# Editing a minibinder against an OmpA family protein

The surface this binder covers is a long, extended stretch near the N-terminus of an OmpA family protein from Nocardiopsaceae. It offers backbone hydrogen bonds along its edge and a mixture of charged and hydrophobic side chains.

The target sequence, possibly one domain of the protein: MDTPTSEPRVLDLRAFQDDMDGNSSRTESAEETSIMLSSDVLFGLNEATLTEAAEEALRNVAEEINSSSGTTIQVNGYTDDTGSDSINNPLSQKRAEAVASRLEELVTRDGITFEVSGHGSADPVGDNSTEEGRAKNRRVTVTFTK

The starting binder, 65 residues long: SKLRYRYELEIEFKGKNYLLEIILEDNGFVLTPIYDDKGEKIEKMDEEDAELLFEAAKKAIEKLQ

Predicted structure:
Amino acid sequence: MDTPTSEPRVLDLRAFQDDMDGNSSRTESAEETSIMLSSDVLFGLNEATLTEAAEEALRNVAEEINSSSGTTIQVNGYTDDTGSDSINNPLSQKRAEAVASRLEELVTRDGITFEVSGHGSADPVGDNSTEEGRAKNRRVTVTFTK
Amino acid sequence: SKLRYRYELEIEFKGKNYLLEIILEDNGFVLTPIYDDKGEKIEKMDEEDAELLFEAAKKAIEKLQ
């Protein structure tokens, strides 16, 4: 009989590849890949039009999607807590839509559905009382099954 | 730009679950605090137990390569 306490047993492993400049982060678990892209890189201030700087990042995301098995791609937009919900909610939605629209053009797999949502200032990942934290919150995430 | 590699692990050992965060630097893995399954930092741990947890984490990470 194995003694389950005699050796450590790894139950879960998540790997992160974080850009040191804060522009992106990639998280990989057993079932999903999630890519966070800084809205400051993707868009101009208070805009939902993709910049030229966004193109390389989105091509890399599309390549990951092409190599994946998932058929539903979740694209979620977020803001920091500055500004009102009446501005942040539509902005985050339009930003997520812009990212999803460009990814749809770049992805070469058939049968993919994009689920697109804007969340405004909900679900912060950084401290909104600091500019560093607010920058982390201004993001679009793309999540799909490996 | 430059990438930072970071790993989060859940490891069962002696009937308890532990949470580890491992950061890979140029010199290898950086020791970080170990947390229990309630998210509380474990201030002092048997050094042999901590070494076994770290080695299991390192081995699992190396298998990703």

The binder's first strand pairs with this stretch, while its helix lies over target Pro8, Val10 and Leu13. All structures and binding effects here come from computer prediction, with no laboratory measurement behind them.

Each variant is built from and compared with the parent sequence, the best design up to that point. Residues are the binder's unless marked as the target's.

## L9F and L64F

Would L9F and L64F disrupt binding? No, they enhance predicted binding, and both enter the parent sequence.

On the helix, Leu64 meets only target Leu13, whereas Phe64 also reaches target Ala15, Glu28 and Ser29. On the strand, Phe9 keeps target Leu13 but loses target Val10, and Tyr7 slips off target Leu13. The wider reach of Phe64 plausibly drives the gain, though neither edit is tested alone.

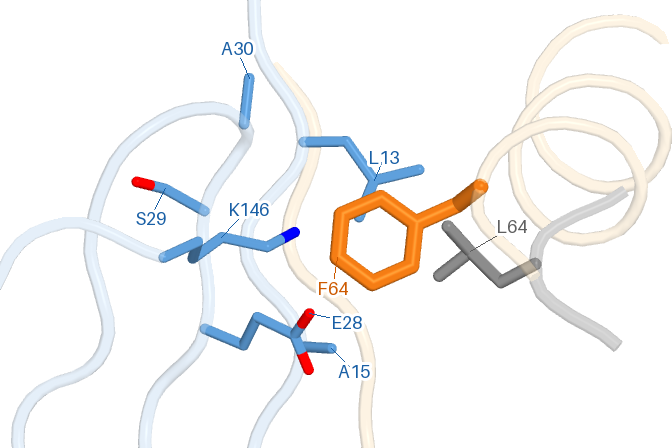
L64F, with the old side chain gray, the new one orange, and target residues including Leu13, Ala15, Glu28 and Ser29 blue. Throughout, dashed lines are the polar contacts of just the one model drawn; a bond that most other predictions lack is treated as absent in the text.

## L3I and E10I

Are L3I and E10I bad news for binding? No, the prediction is neutral, and the parent sequence stays.

Ile3 settles against target Gln17, Asp18 and Asp19, which Leu3 only grazes. Ile10 keeps the backbone hydrogen bonds of Glu10 and adds contact with target Asp12. Hydrophobic side chains may gain little from such polar neighbors.

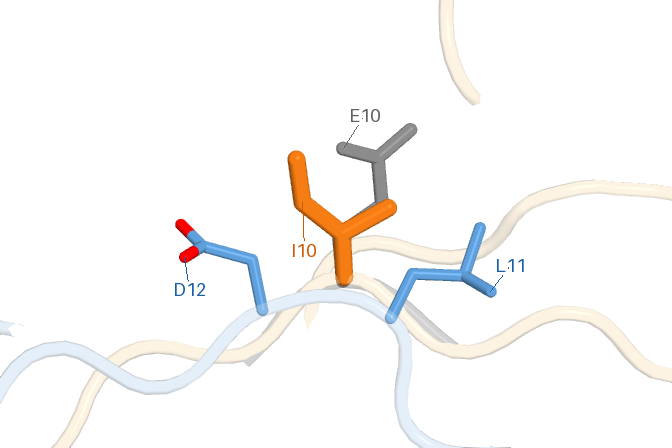
E10I beside target Leu11 and Asp12.

## S1D, R6E and F13Y

Are S1D, R6E and F13Y likely to be harmful? Yes, predicted binding falls sharply.

Ser1's hydrogen bond to target Asp21 and Arg6's salt bridge to target Asp18 each give way to a pairing of negative charges. Tyr13 keeps the contacts of Phe13, so repulsion from this acidic patch is the likeliest explanation.

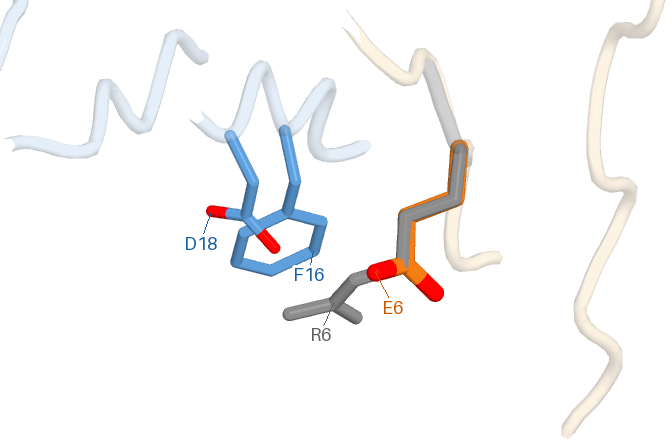
R6E beside target Phe16 and Asp18.

## L3F, F9Y and A56I

Can the L3F, F9Y and A56I variant out-bind the parent sequence? No, it is predicted to tie.

Phe3 rests against target Gln17 and Asp19, and Tyr7 joins Tyr9 on target Leu13. On the helix, Ile56 reaches target Val10 while Ala60 loses it, so some of the added bulk may simply redistribute packing.

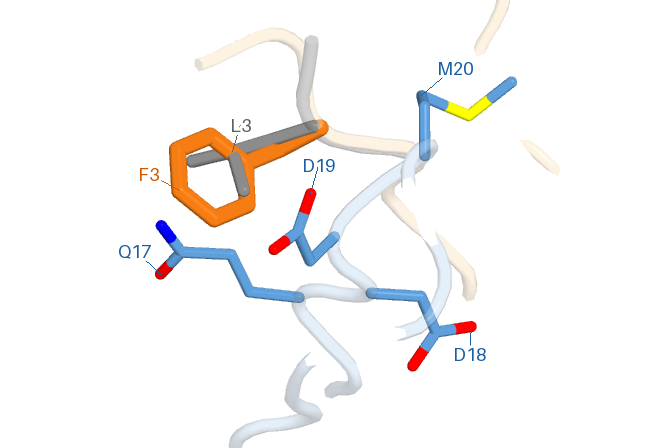
L3F beside target Gln17, Asp18, Asp19 and Met20.

## E8W and F64V

Would E8W and F64V disrupt binding? Yes, modelled binding is badly disrupted.

Trp8 retains its backbone bond and spreads across target Asp12, Arg14 and Phe16. The small Val64, however, only brushes target Leu13 and loses the ring's other partners. That loss may outweigh any new packing, though removing the charge of Glu8 could also matter.

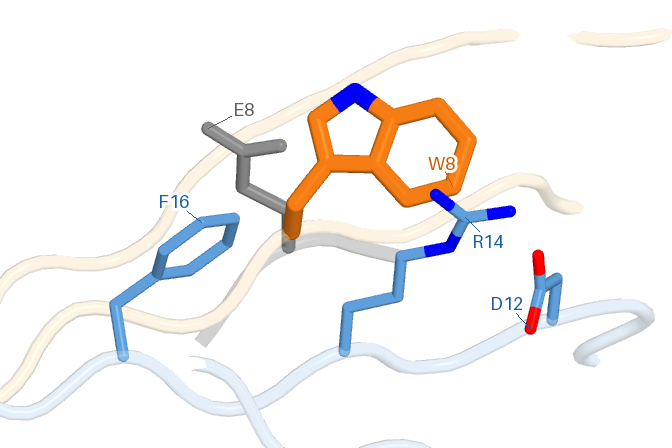
E8W beside target Asp12, Arg14 and Phe16.

## K2V and F9W

Do K2V and F9W spell trouble? Yes, predicted binding suffers greatly.

In the parent sequence, Lys2 bonds to the backbone of target Met20 and Phe9 touches target Leu13. The variant cannot be placed reliably on the target, so its contacts are unknown. Tryptophan may be too bulky for position 9.

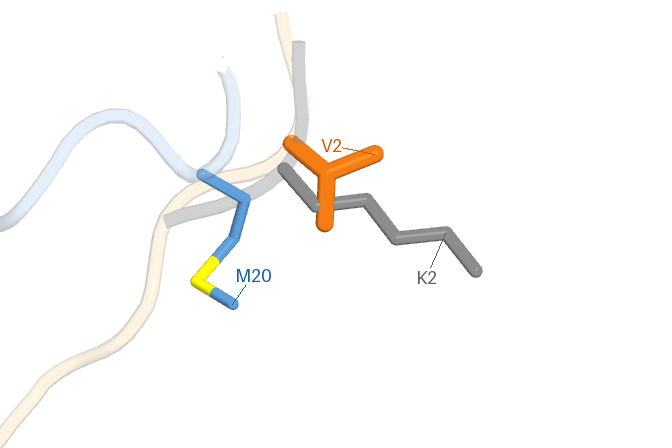
K2V with target Met20.

## K2V, Y5I and E8Y

Are K2V, Y5I and E8Y likely to hurt binding? Yes, the computed loss is large.

Val2 and Ile5 still touch their partners, but Val2 and Arg4 lose backbone bonds to target Met20 and Asp18, respectively. Tyr8 and Arg6 both leave target Phe16. This end of the strand pairing appears to loosen.

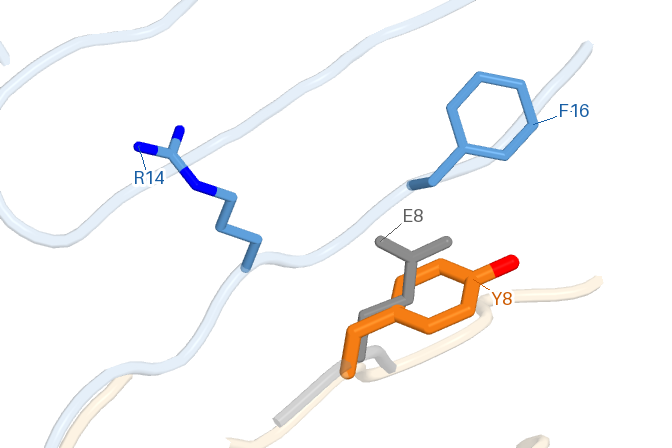
E8Y beside target Arg14 and Phe16.

## I61V and F64E

Can the I61V and F64E variant beat the parent sequence? No, its predicted binding falls short.

Position 61 hardly reaches target Leu13 with either side chain. Glu64 keeps that residue but loses target Ala15, Glu28 and Ser29. A carboxylate probably suits this partly hydrophobic, partly acidic patch less well than a ring.

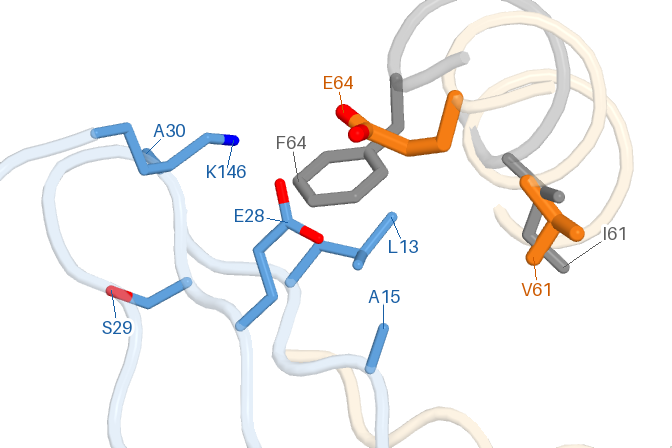
F64E and I61V with target Leu13, Ala15, Glu28 and Ser29.

## E8N and F64Q

Would E8N and F64Q disrupt binding? Yes, severely, according to the prediction.

Asn8 preserves the contacts of Glu8, and Tyr7 regains target Leu13, but Gln64 touches only that leucine. Since glutamine is neutral, lost packing looks like a better common explanation than charge for the variants at position 64.

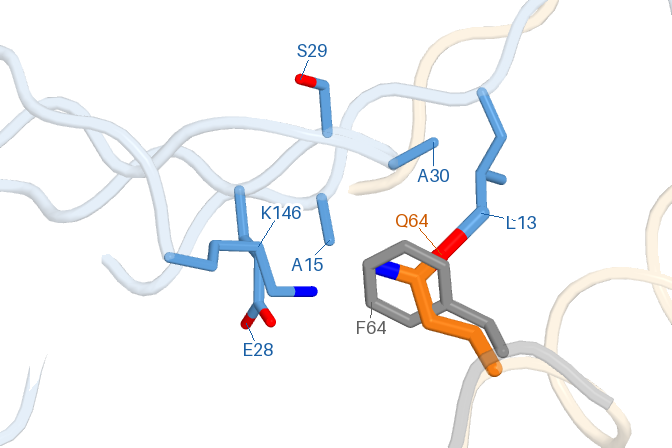
F64Q with target Leu13, Ala15, Glu28 and Ser29.

## Y5I, R6K and E12M

Are Y5I, R6K and E12M bad news? Yes, modelled binding suffers.

Ile5 still meets target Gln17. Lys6, although positive, loses the salt bridge to target Asp18, and uncharged Met12 cannot form the one to target Arg9. Backbone bonds from Lys2 and Arg4 also vanish, so both charge pairing and strand pairing may contribute.

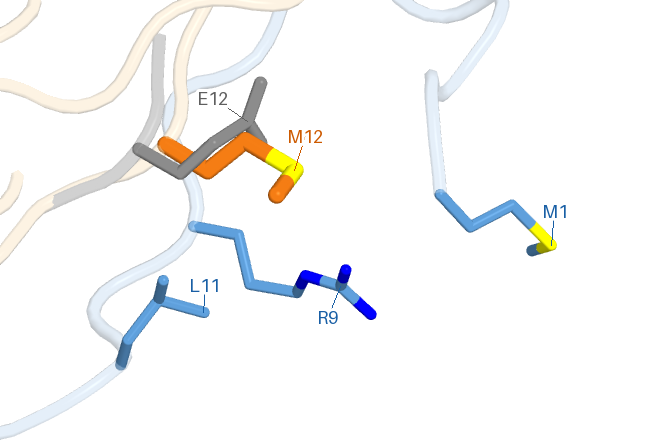
E12M with target Met1, Arg9 and Leu11.

## L3I and A60S

Are L3I and A60S likely to be harmful? No, they are predicted to be beneficial, and both join the parent sequence.

Ile3 again turns a glancing touch into packing against target Gln17, Asp18 and Asp19, and its branched shape generally suits strands. Ser60 meets target Val10 as alanine does. Because L3I only ties when paired with E10I, the contacts don't fully explain this gain.

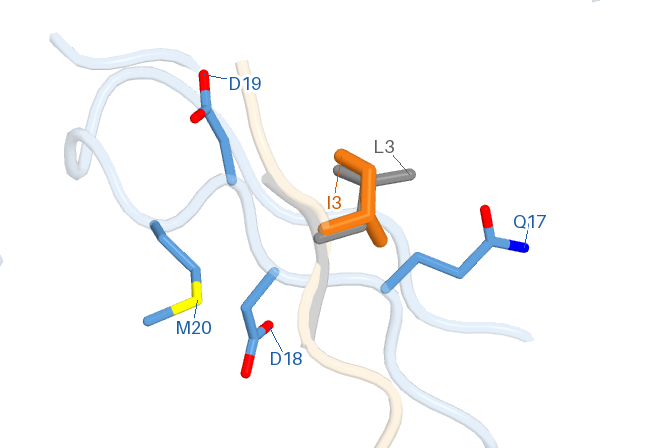
L3I beside target Gln17, Asp18, Asp19 and Met20.

## K2R and S60A

Can the K2R and S60A variant out-bind the parent sequence? No, the prediction is a tie, and neither edit is kept.

Arg2 holds target Met20 as lysine does, Ala60 stays on target Val10, and Glu8 gains a salt bridge to target Arg14. The tie suggests that the hydroxyl of Ser60 is not essential.

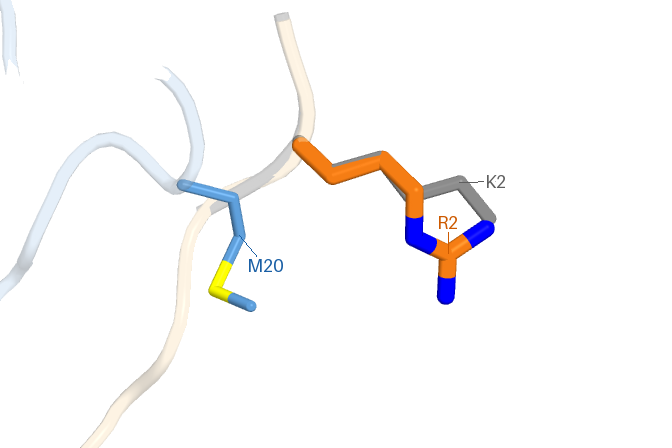
K2R beside target Met20.

## Y7L, E8Q and L52A

Would Y7L, E8Q and L52A disrupt binding? Yes, computed binding drops steeply.

Leu7 adds target Leu13, and Gln8 keeps the existing contacts. Ala52 still touches target Pro8, but Leu53 no longer does. Thinner cover over that proline may matter, although these modest changes hardly account for so large a drop.

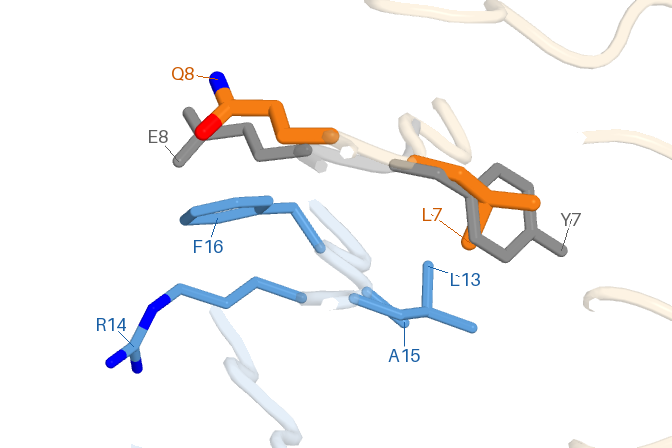
E8Q and Y7L beside target Leu13, Arg14, Ala15 and Phe16.

## K2R, F9L and P33N

Are K2R, F9L and P33N bad news? No, good news: predicted binding rises, and all three pass into the parent sequence.

Arg2 and the restored Leu9 keep target Met20 and Leu13, respectively, while Phe64 picks up target Ser29 again. Position 33, in the third strand, has no stable target contact before or after. Replacing proline, which lacks a backbone NH, might help the binder's own sheet, but no edit is isolated here.

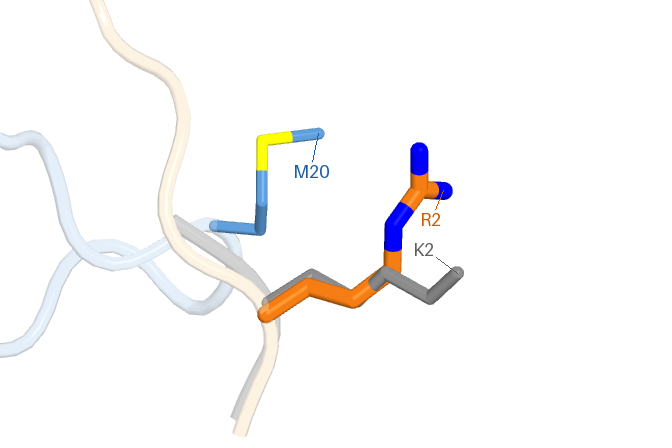
K2R next to target Met20.

## K14Y and L53I

Are K14Y and L53I likely to do harm? No, they look neutral in the prediction and are not carried forward.

Tyr14 lies against target Ser6, which lysine only skims, and Ile53 keeps target Pro8. Extra contact with a small polar residue at the rim seems to add little.

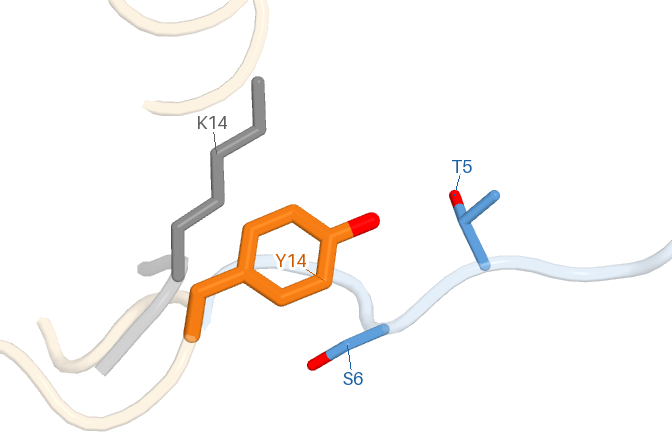
K14Y beside target Thr5 and Ser6.

## E8W and E10N

Can the E8W and E10N variant outdo the parent sequence? No, modelled binding is weaker.

Trp8 forfeits the salt bridge that Glu8 now makes with target Arg14. Asn10 removes a negative charge near target Asp12 but loses packing against target Leu11. The backbone bonds survive, which points to the side chain losses.

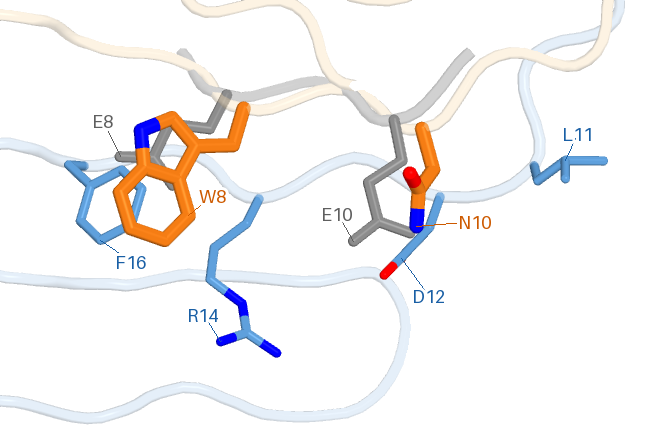
E10N and E8W beside target Leu11, Asp12, Arg14 and Phe16.

## E8Q and L9D

Would E8Q and L9D disrupt binding? Yes, the predicted damage is severe.

No trustworthy arrangement of the complex emerges, so only the old contacts offer clues. Gln8 lacks the charge that pairs with target Arg14, and Asp9 puts a carboxylate where leucine meets target Leu13, probably a costly place to bury one.

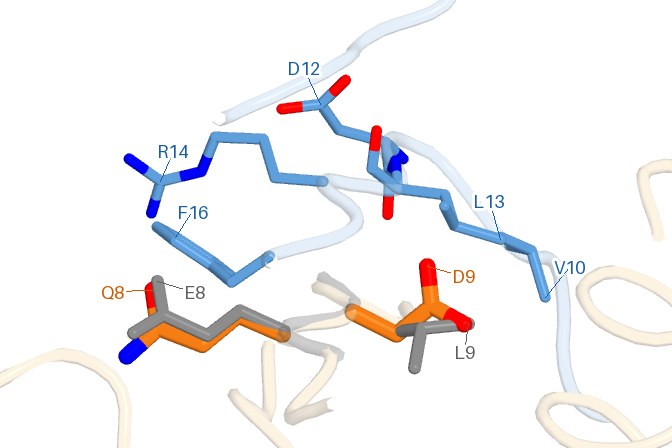
E8Q and L9D laid onto the earlier design's pose, with target Val10, Leu13, Arg14 and Phe16.

## R2Q and L53A

Do R2Q and L53A mean trouble? No, predicted binding is about level, and the parent sequence stands.

Gln2 keeps the backbone bond and packing with target Met20, neither of which needs a charge. Ala53 nearly loses target Pro8, while Leu9 gains target Val10, perhaps in compensation.

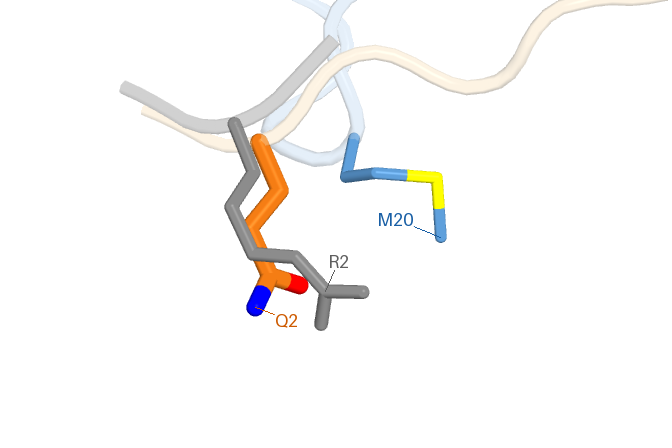
R2Q beside target Met20.

## E8F and E12D

Are E8F and E12D likely to be harmful? Yes, binding is expected to weaken.

Phe8 stays against target Phe16 but loses the salt bridge to target Arg14. The shorter Asp12 retains its contacts, including the bridge to target Arg9, making position 8 the likelier cause.

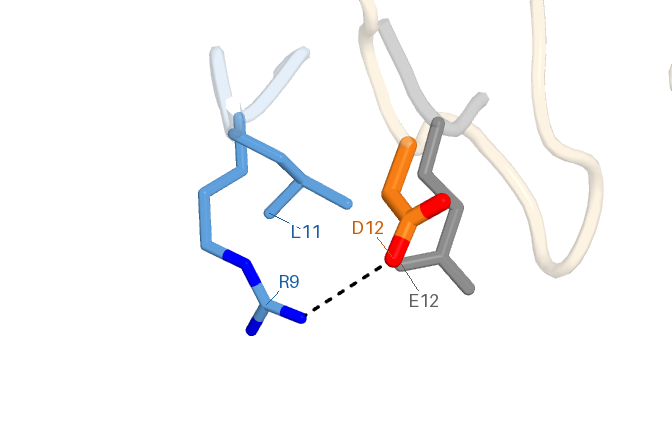
E12D beside target Arg9 and Leu11.

## What this target wants from a binder

The best design comes from the K2R, F9L and P33N variant, and differs from the start by K2R, L3I, P33N, A60S and L64F. Its predicted binding is far better than the starting binder's, and its interface is modelled with confidence.

Its sequence: SRIRYRYELEIEFKGKNYLLEIILEDNGFVLTNIYDDKGEKIEKMDEEDAELLFEAAKKSIEKFQ

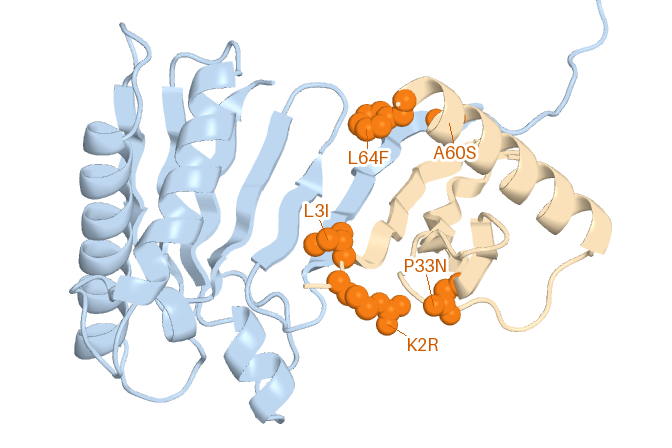
The final complex, with the target pale blue, the binder pale orange and side chains that differ from the start as orange spheres.

The predictions favor continuous backbone pairing from target Arg9 to Met20, with complementary charges alongside: Arg6 for target Asp18, Glu8 for target Arg14, and an acid at position 12 for target Arg9. They also favor hydrophobic cover, with Ile11, Phe13 and Leu52 around target Pro8, Leu9 on target Leu13, and an aromatic ring at position 64 spanning target Leu13, Ala15, Glu28 and Ser29. Every variant that replaces Arg6, Glu8 or Phe64 fares worse, though always with other edits present.

Positions 3, 53 and 60 look more forgiving, and position 2 accepts several long polar side chains. The predictions argue against acids facing target Asp18 and Asp21, aspartate or tryptophan at position 9, and small or polar side chains at position 64.